Target: Roadblock/LC7 domain-containing protein from a Myxococcales bacterium.

Target sequence: MIAETLQKIVESTPGSVGAVFVDGEGIIIGQHMSGLGELDIESIAMELSARFEPLRNAATSLELGGINELTIRTDEATLIVRFINEYFLVLVLKPSGLAGKGRYKLRSSASSFREVI

Starting minibinder sequence: SEEEESEEDELDIEVDVKTVSEEELKEKMREILEKAKESGGSSEENPARFKLVLMELFGAPEVKISKRRKQ

This is the structural model for those sequences.
């Protein structure tokens, strides 16, 4: 179910390289890759998880609320992140990918992921 | 058709990680910190300090933060 939902997100979002669902410790729960290019998803999950902990703490400490979603744009990729409790979804797009659709797909799928954690 | 979109007061964040020198990044961070201190008041200073955290964690010279209304 997790991998199938990730597959649907990737297949319905133009420019997608892959998607992954990660727990609060950086452990990959599920993934799907489009087969377009290579992606070190284990490094991505670990690097993001390590950065998200201090980021969430800062948002709380500065009384700014919780973090709903995060878009990271680089020269090589766009990473779209949606937080689900202590877990997070990542959709990796080519720089030309449709980020708005990606954010919508992750948001519309969030309840499915919340139900299985 | 938009009934579902009521969300908590939470942050939507966009970070542009561009290739800039470390010196350029540090200069932008100093500027933000100085402006936040001149503004006073924690309500204006806290978002600026959060931007600095994002810039530091991701090495990003440009950060945008939006807030969504809580249900």
């Amino acid at each position: 179910m997790i991998a199938e939902t990730l597959q649907k997100i990737v297949e319905s979002t133009p420019g997608s390289v892959g998607a992954v669902f990660v727990d609060g410790e950086g452990i990959i729960i599920g993934q799907h890759m489009s087969g377009l290019g290579e992606l070190d998803i284990e490094s991505i999950a670990m690097e993001l998880s390590a950065r998200f902990e201090p980021l969430r703490n800062a948002a709380t400490s500065l009384e700014l609320g919780g973090i709903n979603e995060l878009t990271i744009r680089t020269d090589e990729a766009t990473l779209i992140v949606r937080f689900i409790n202590e877990y997070f979804l990542v959709l990796v797009l080519k720089p030309s990918g449709l980020a708005g659709k990606g954010r919508y797909k992750l948001r519309s799928s969030a309840s499915s992921f919340r139900e299985v954690i | 058709s938009e009934e579902e979109e009521s969300e908590e007061d939470e942050l939507d964040i966009e970070v542009d990680v561009k290739t800039v020198s470390e010196e350029e990044l540090k200069e932008k961070m100093r500027e933000i910190l100085e402006k936040a201190k001149e503004s006073g008041g924690s309500s204006e200073e806290n978002p600026a300090r959060f931007k600095l955290v994002l810039m530091e964690l991701f090495g990003a010279p440009e950060v945008k933060i939006s807030k969504r209304r809580k249900q």

All structures and binding outcomes described here are computed predictions, not measurements.

## Trial 1

If the binder takes on I to Q at position 13, its engagement with the target will likely be greatly impaired. In the parent, meaning the best design so far, I13 lies in strand 1, pairs its backbone with target E69 and T71, and rests against target I67 and L70. The variant has no reliable bound pose, plausibly because a polar amide is costly to bury between these hydrophobic side chains.

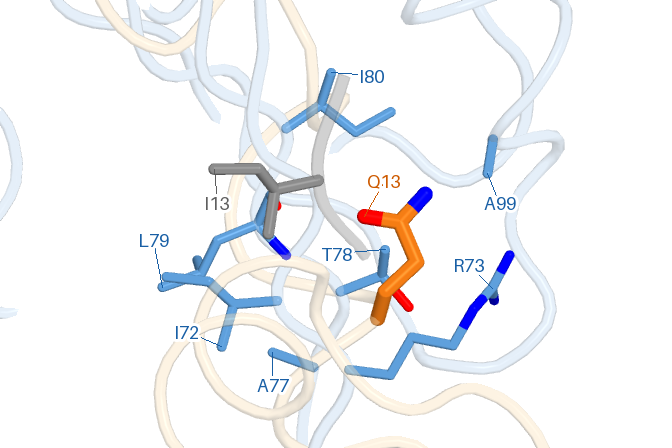
I (gray) to Q (orange) at position 13, overlaid on the parent's pose, with target residues including I72, R73 and I80 in blue. Here and below, any dashes link polar atoms that lie close in one sampled model; the text follows the consensus of the predictions, so the two can differ.

## Trial 2

The swap of F to M at position 50 is a large predicted loss for binding. From helix 2, binder F50 contacts target L55, A58, A59, L62, L64 and I67. The variant cannot be placed with confidence; a flexible, unbranched methionine may fill this nonpolar patch poorly.

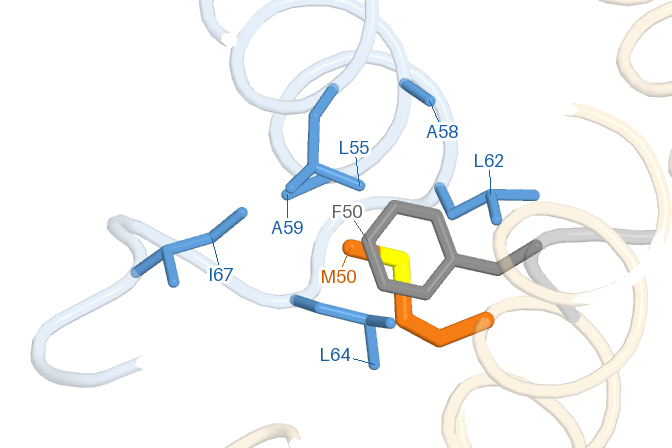
F to M at position 50, with target L55, A58, A59, L62, L64 and I67.

## Trial 3

Within the binder, L to K at position 11 sharply decreases predicted affinity. Binder L11 leans on target L64 while its backbone bonds to target G66 and N68. No dependable complex emerges with lysine, suggesting that a charge is poorly tolerated on this side of strand 1.

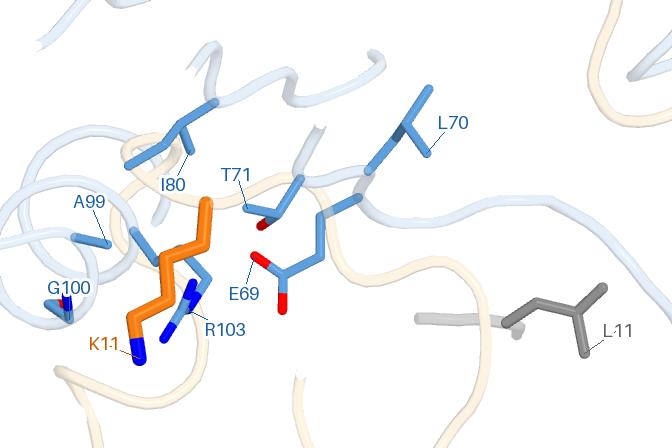
L to K at position 11, overlaid on the parent's pose, with target residues including E69, L70 and T71.

## Trial 4

With E to M at position 5, I to F at position 13 and V to I at position 15, engagement will likely be severely impaired. The parent's loop residue E5 touches target R107, and its I13 and V15 pair with the target strand from E69 to R73. Larger side chains might crowd that pairing, but the pose is uncertain and no swap is isolated. The starting design remains the parent.

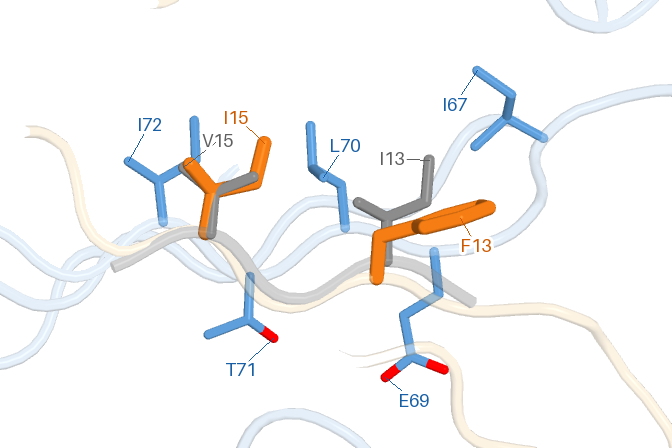
I to F at position 13 and V to I at position 15, with target I67 and E69 to I72.

## Trial 5

N to R at position 46 is a predicted gain for binding and is carried forward. In helix 2, binder N46 touches target L62 and hydrogen-bonds to its backbone. Arginine keeps the packing and trades the hydrogen bond for a salt bridge with target E63. Its reach and positive charge probably suit this acidic spot.

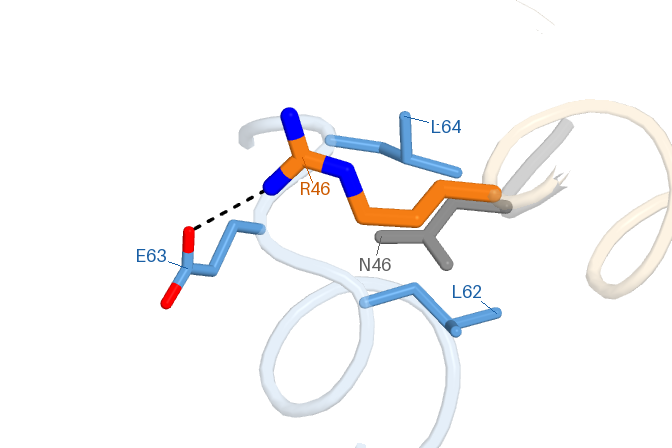
N to R at position 46, with target L62, E63 and L64.

## Trial 6

Together, S to P at position 6, D to V at position 16 and F to L at position 50 increase predicted affinity, and all three are kept. Binder position 6 has no steady contact before or after, and position 16 loosens its contact with target R73. Binder L50 gives up target L55 but retains A58, A59, L62 and L64. Branched leucine may fit this patch better than methionine, although the gain cannot be assigned to one swap.

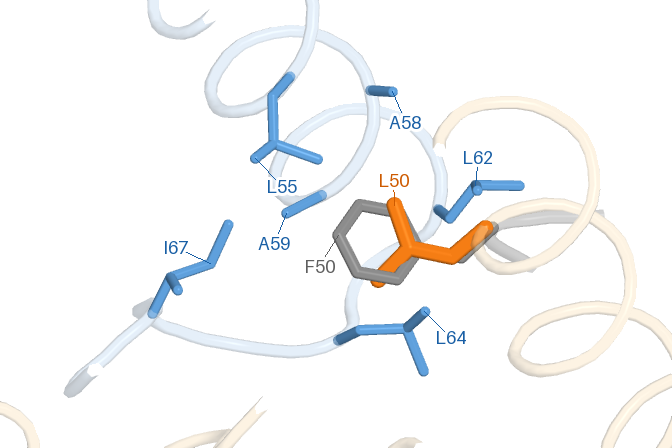
F to L at position 50, with target L55, A58, A59, L62, L64 and I67.

## Trial 7

If the binder takes on I to N at position 13 and R to K at position 49, engagement will likely be much weaker. The parent's I13 contacts target I67 and L70, and its R49 contacts target L62; the variant finds no convincing pose. As in trial 1, an amide at position 13 is the probable cause.

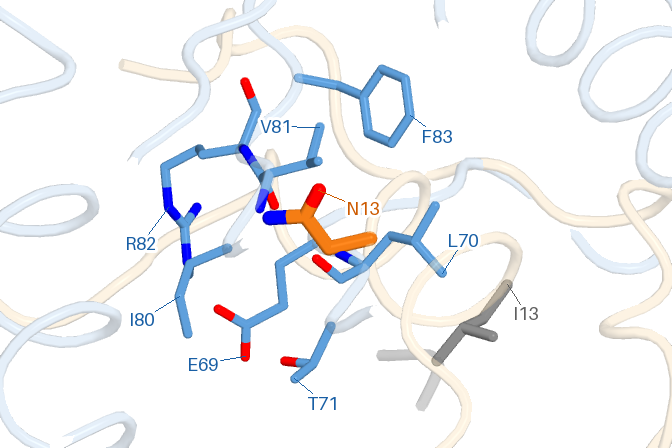
I to N at position 13, overlaid on the parent's pose, with target residues including E69, L70 and T71.

## Trial 8

P to I at position 47 is a modelled gain for binding and joins the parent. Both side chains meet target L64, but isoleucine may cover it better or relax helix 2. Nearby, binder R46 exchanges its salt bridge with target E63 for a hydrogen bond to the backbone of target L62.

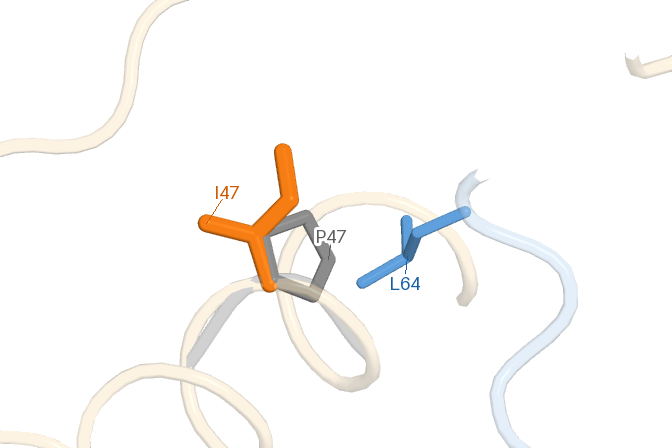
P to I at position 47, with target L64.

## Trial 9

Combining R to L at position 46, F to I at position 58 and R to V at position 68 greatly decreases predicted affinity. In the parent, R46 bonds to the backbone of target L62, F58 lies against target R51 and I72, and R68 in strand 2 forms a salt bridge with target E69. The variant has no trustworthy pose, and losing either arginine or the aromatic ring could be responsible.

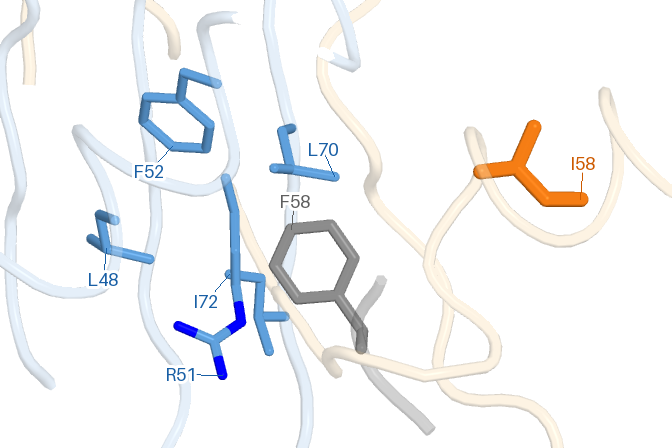
F to I at position 58, overlaid on the parent's pose, with target residues including R51, F52 and I72.

## Trial 10

With V to I at position 16 and R to K at position 46, engagement will likely be impaired. Binder position 16 still only grazes target R73. Binder K46 keeps the packing against target L62 and L64 but replaces the backbone hydrogen bond with a salt bridge to target E63. This suggests that arginine offers more than charge, though the swaps are not separated.

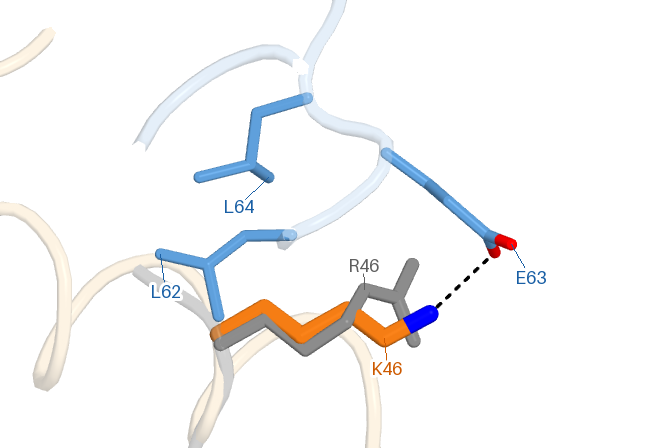
R to K at position 46, with target L62, E63 and L64.

## Trial 11

D to E at position 12, V to A at position 16 and R to M at position 46 amount to a large predicted loss. Binder E12 loses the hydrogen bond to target N68 yet stays near the like-charged target E69, while binder A16 remains marginal. Binder M46 still packs, but its side chain cannot donate a hydrogen bond to target L62. Binder L11 also loses its bond to target G66 and its contact with target I67, so both strand and helix appear to loosen.

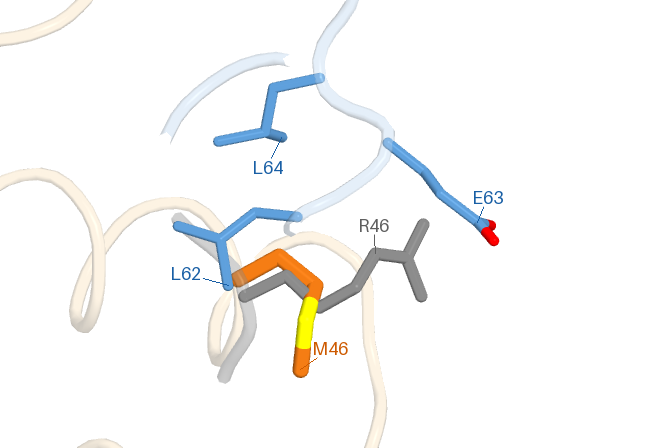
R to M at position 46, with target L62, E63 and L64.

## Trial 12

Within the binder, R to K at position 49 leaves predicted affinity about the same, and the parent stands. Either residue rests on target L62, presumably through its aliphatic stem. This supports attributing the loss in trial 7 to position 13.

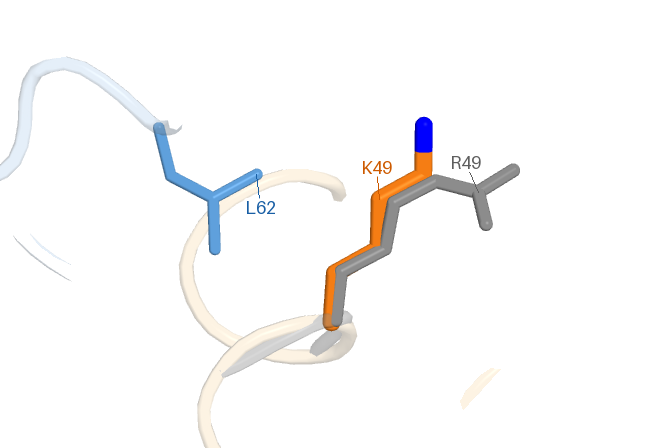
R to K at position 49, with target L62.

## Trial 13

If the binder takes on V to I at position 15, L to Y at position 54 and F to A at position 58, engagement will likely be greatly impaired. The parent's V15 and F58 both contact target I72, and its L54 meets target L55. Crowding at 15 or 54, or a cavity at 58, could explain the loss, but there is no reliable pose to distinguish them.

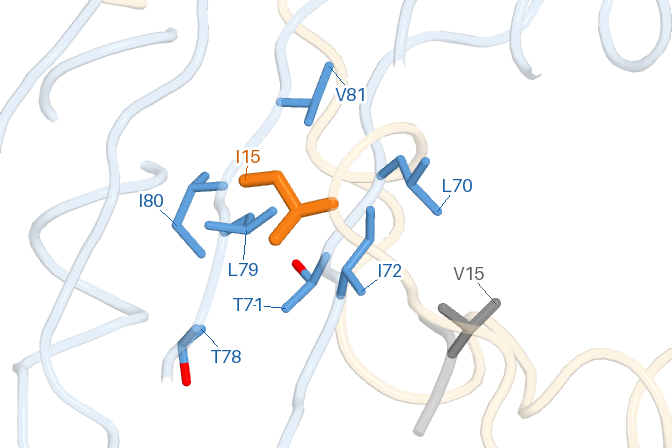
V to I at position 15, overlaid on the parent's pose, with target residues including L70, T71 and I72.

## Trial 14

E to D at position 14 is essentially a non-event for predicted binding and is not kept. Binder E14 touches target T71 and forms a salt bridge with target R73, whereas the shorter aspartate only brushes these and target R103. The salt bridge therefore seems to contribute little.

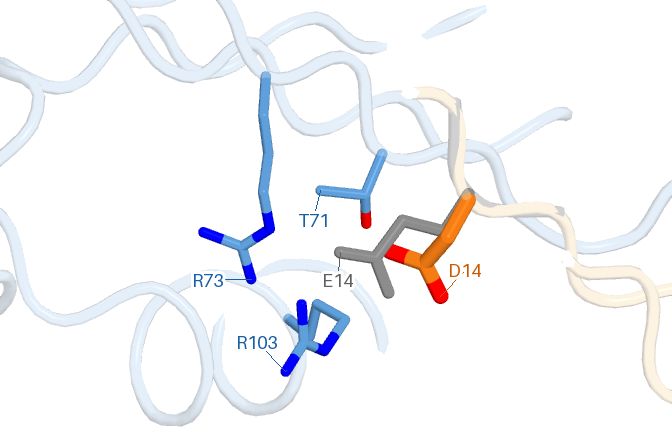
E to D at position 14, with target T71, R73 and R103.

## Trial 15

Together, I to T at position 32 and L to A at position 54 increase predicted affinity, and both are carried forward. Position 32, in helix 1, has no steady target contact either way. Binder A54 largely withdraws from target L55, while binder F58 gains contact with target F52. The smaller side chain may give the ring room to settle, though an indirect effect of position 32 remains possible.

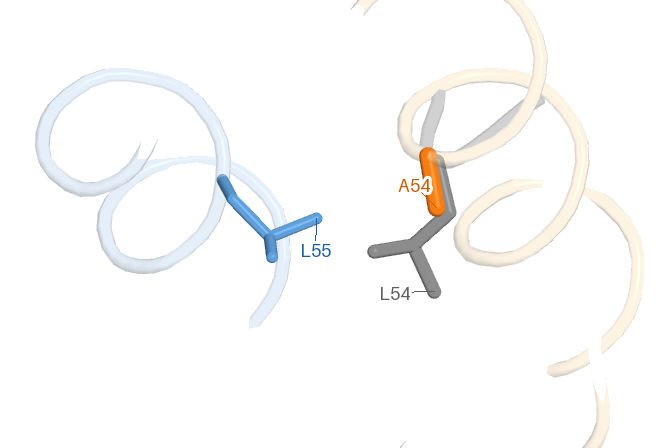
L to A at position 54, with target L55.

## Trial 16

With D to Y at position 9, R to K at position 49 and K to R at position 67, engagement will likely be enhanced, and all three enter the parent. Position 9 keeps its backbone bond to target G66, and position 49 its contact with target L62. Where binder K67 only skims target L64, R67 packs against it and hydrogen-bonds to the backbone of target E63 and L64. Binder P6 also reaches target E63. The new arginine is a plausible contributor but is not tested alone.

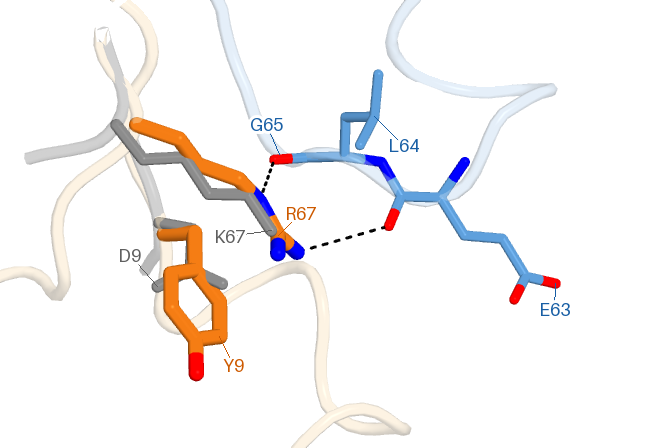
D to Y at position 9 and K to R at position 67, with target E63, L64 and G65.

## Trial 17

T to P at position 19 and S to P at position 42 are about neutral for predicted binding, so the parent is retained. Binder P19, in a loop, gains only a faint contact with target D75, and position 42 still has no steady contact, consistent with both being peripheral.

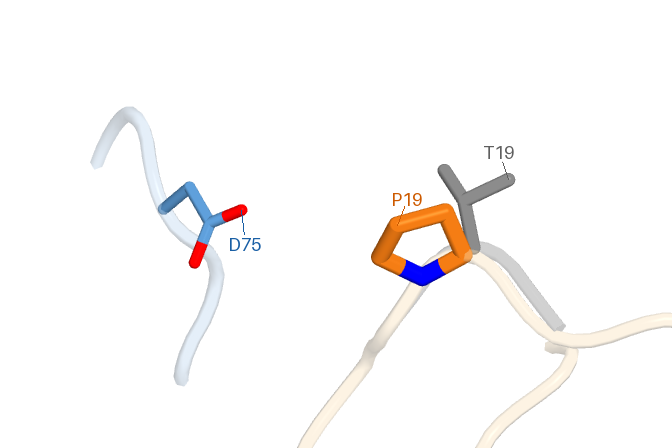
T to P at position 19, with target D75.

## Final design

The best design comes from trial 16 and is predicted to bind far better than the start. It carries the swaps of trials 5, 6, 8, 15 and 16.

Final sequence: SEEEEPEEYELDIEVVVKTVSEEELKEKMRETLEKAKESGGSSEERIAKLKLVAMELFGAPEVKISRRRKQ

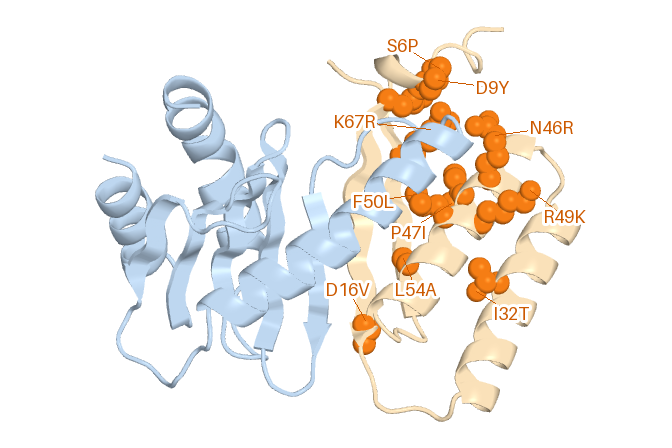
The final complex, with the target pale blue, the binder pale orange and side chains that differ from the start as orange spheres.

## What the target favors

The predictions favor a binder strand, positions 9 to 17, that pairs its backbone with target G66 to R73 and presents aliphatic L11, I13 and V15 to target L64, I67, L70 and I72. On helix 2, they favor branched hydrophobic residues at 47 and 50 for the patch around target L62 and L64, and a small residue at 54 beside aromatic F58. Arginines at 46 and 67 appear useful for hydrogen bonding to the backbone of target L62 to L64. Position 14 accepts either acidic residue, and position 49 either arginine or lysine.

The predictions disfavor lysine at 11, polar amides at 13 and methionine at 50. On the weaker evidence of combined swaps, they also argue against enlarging 13 or 15, shrinking F58 and replacing R46.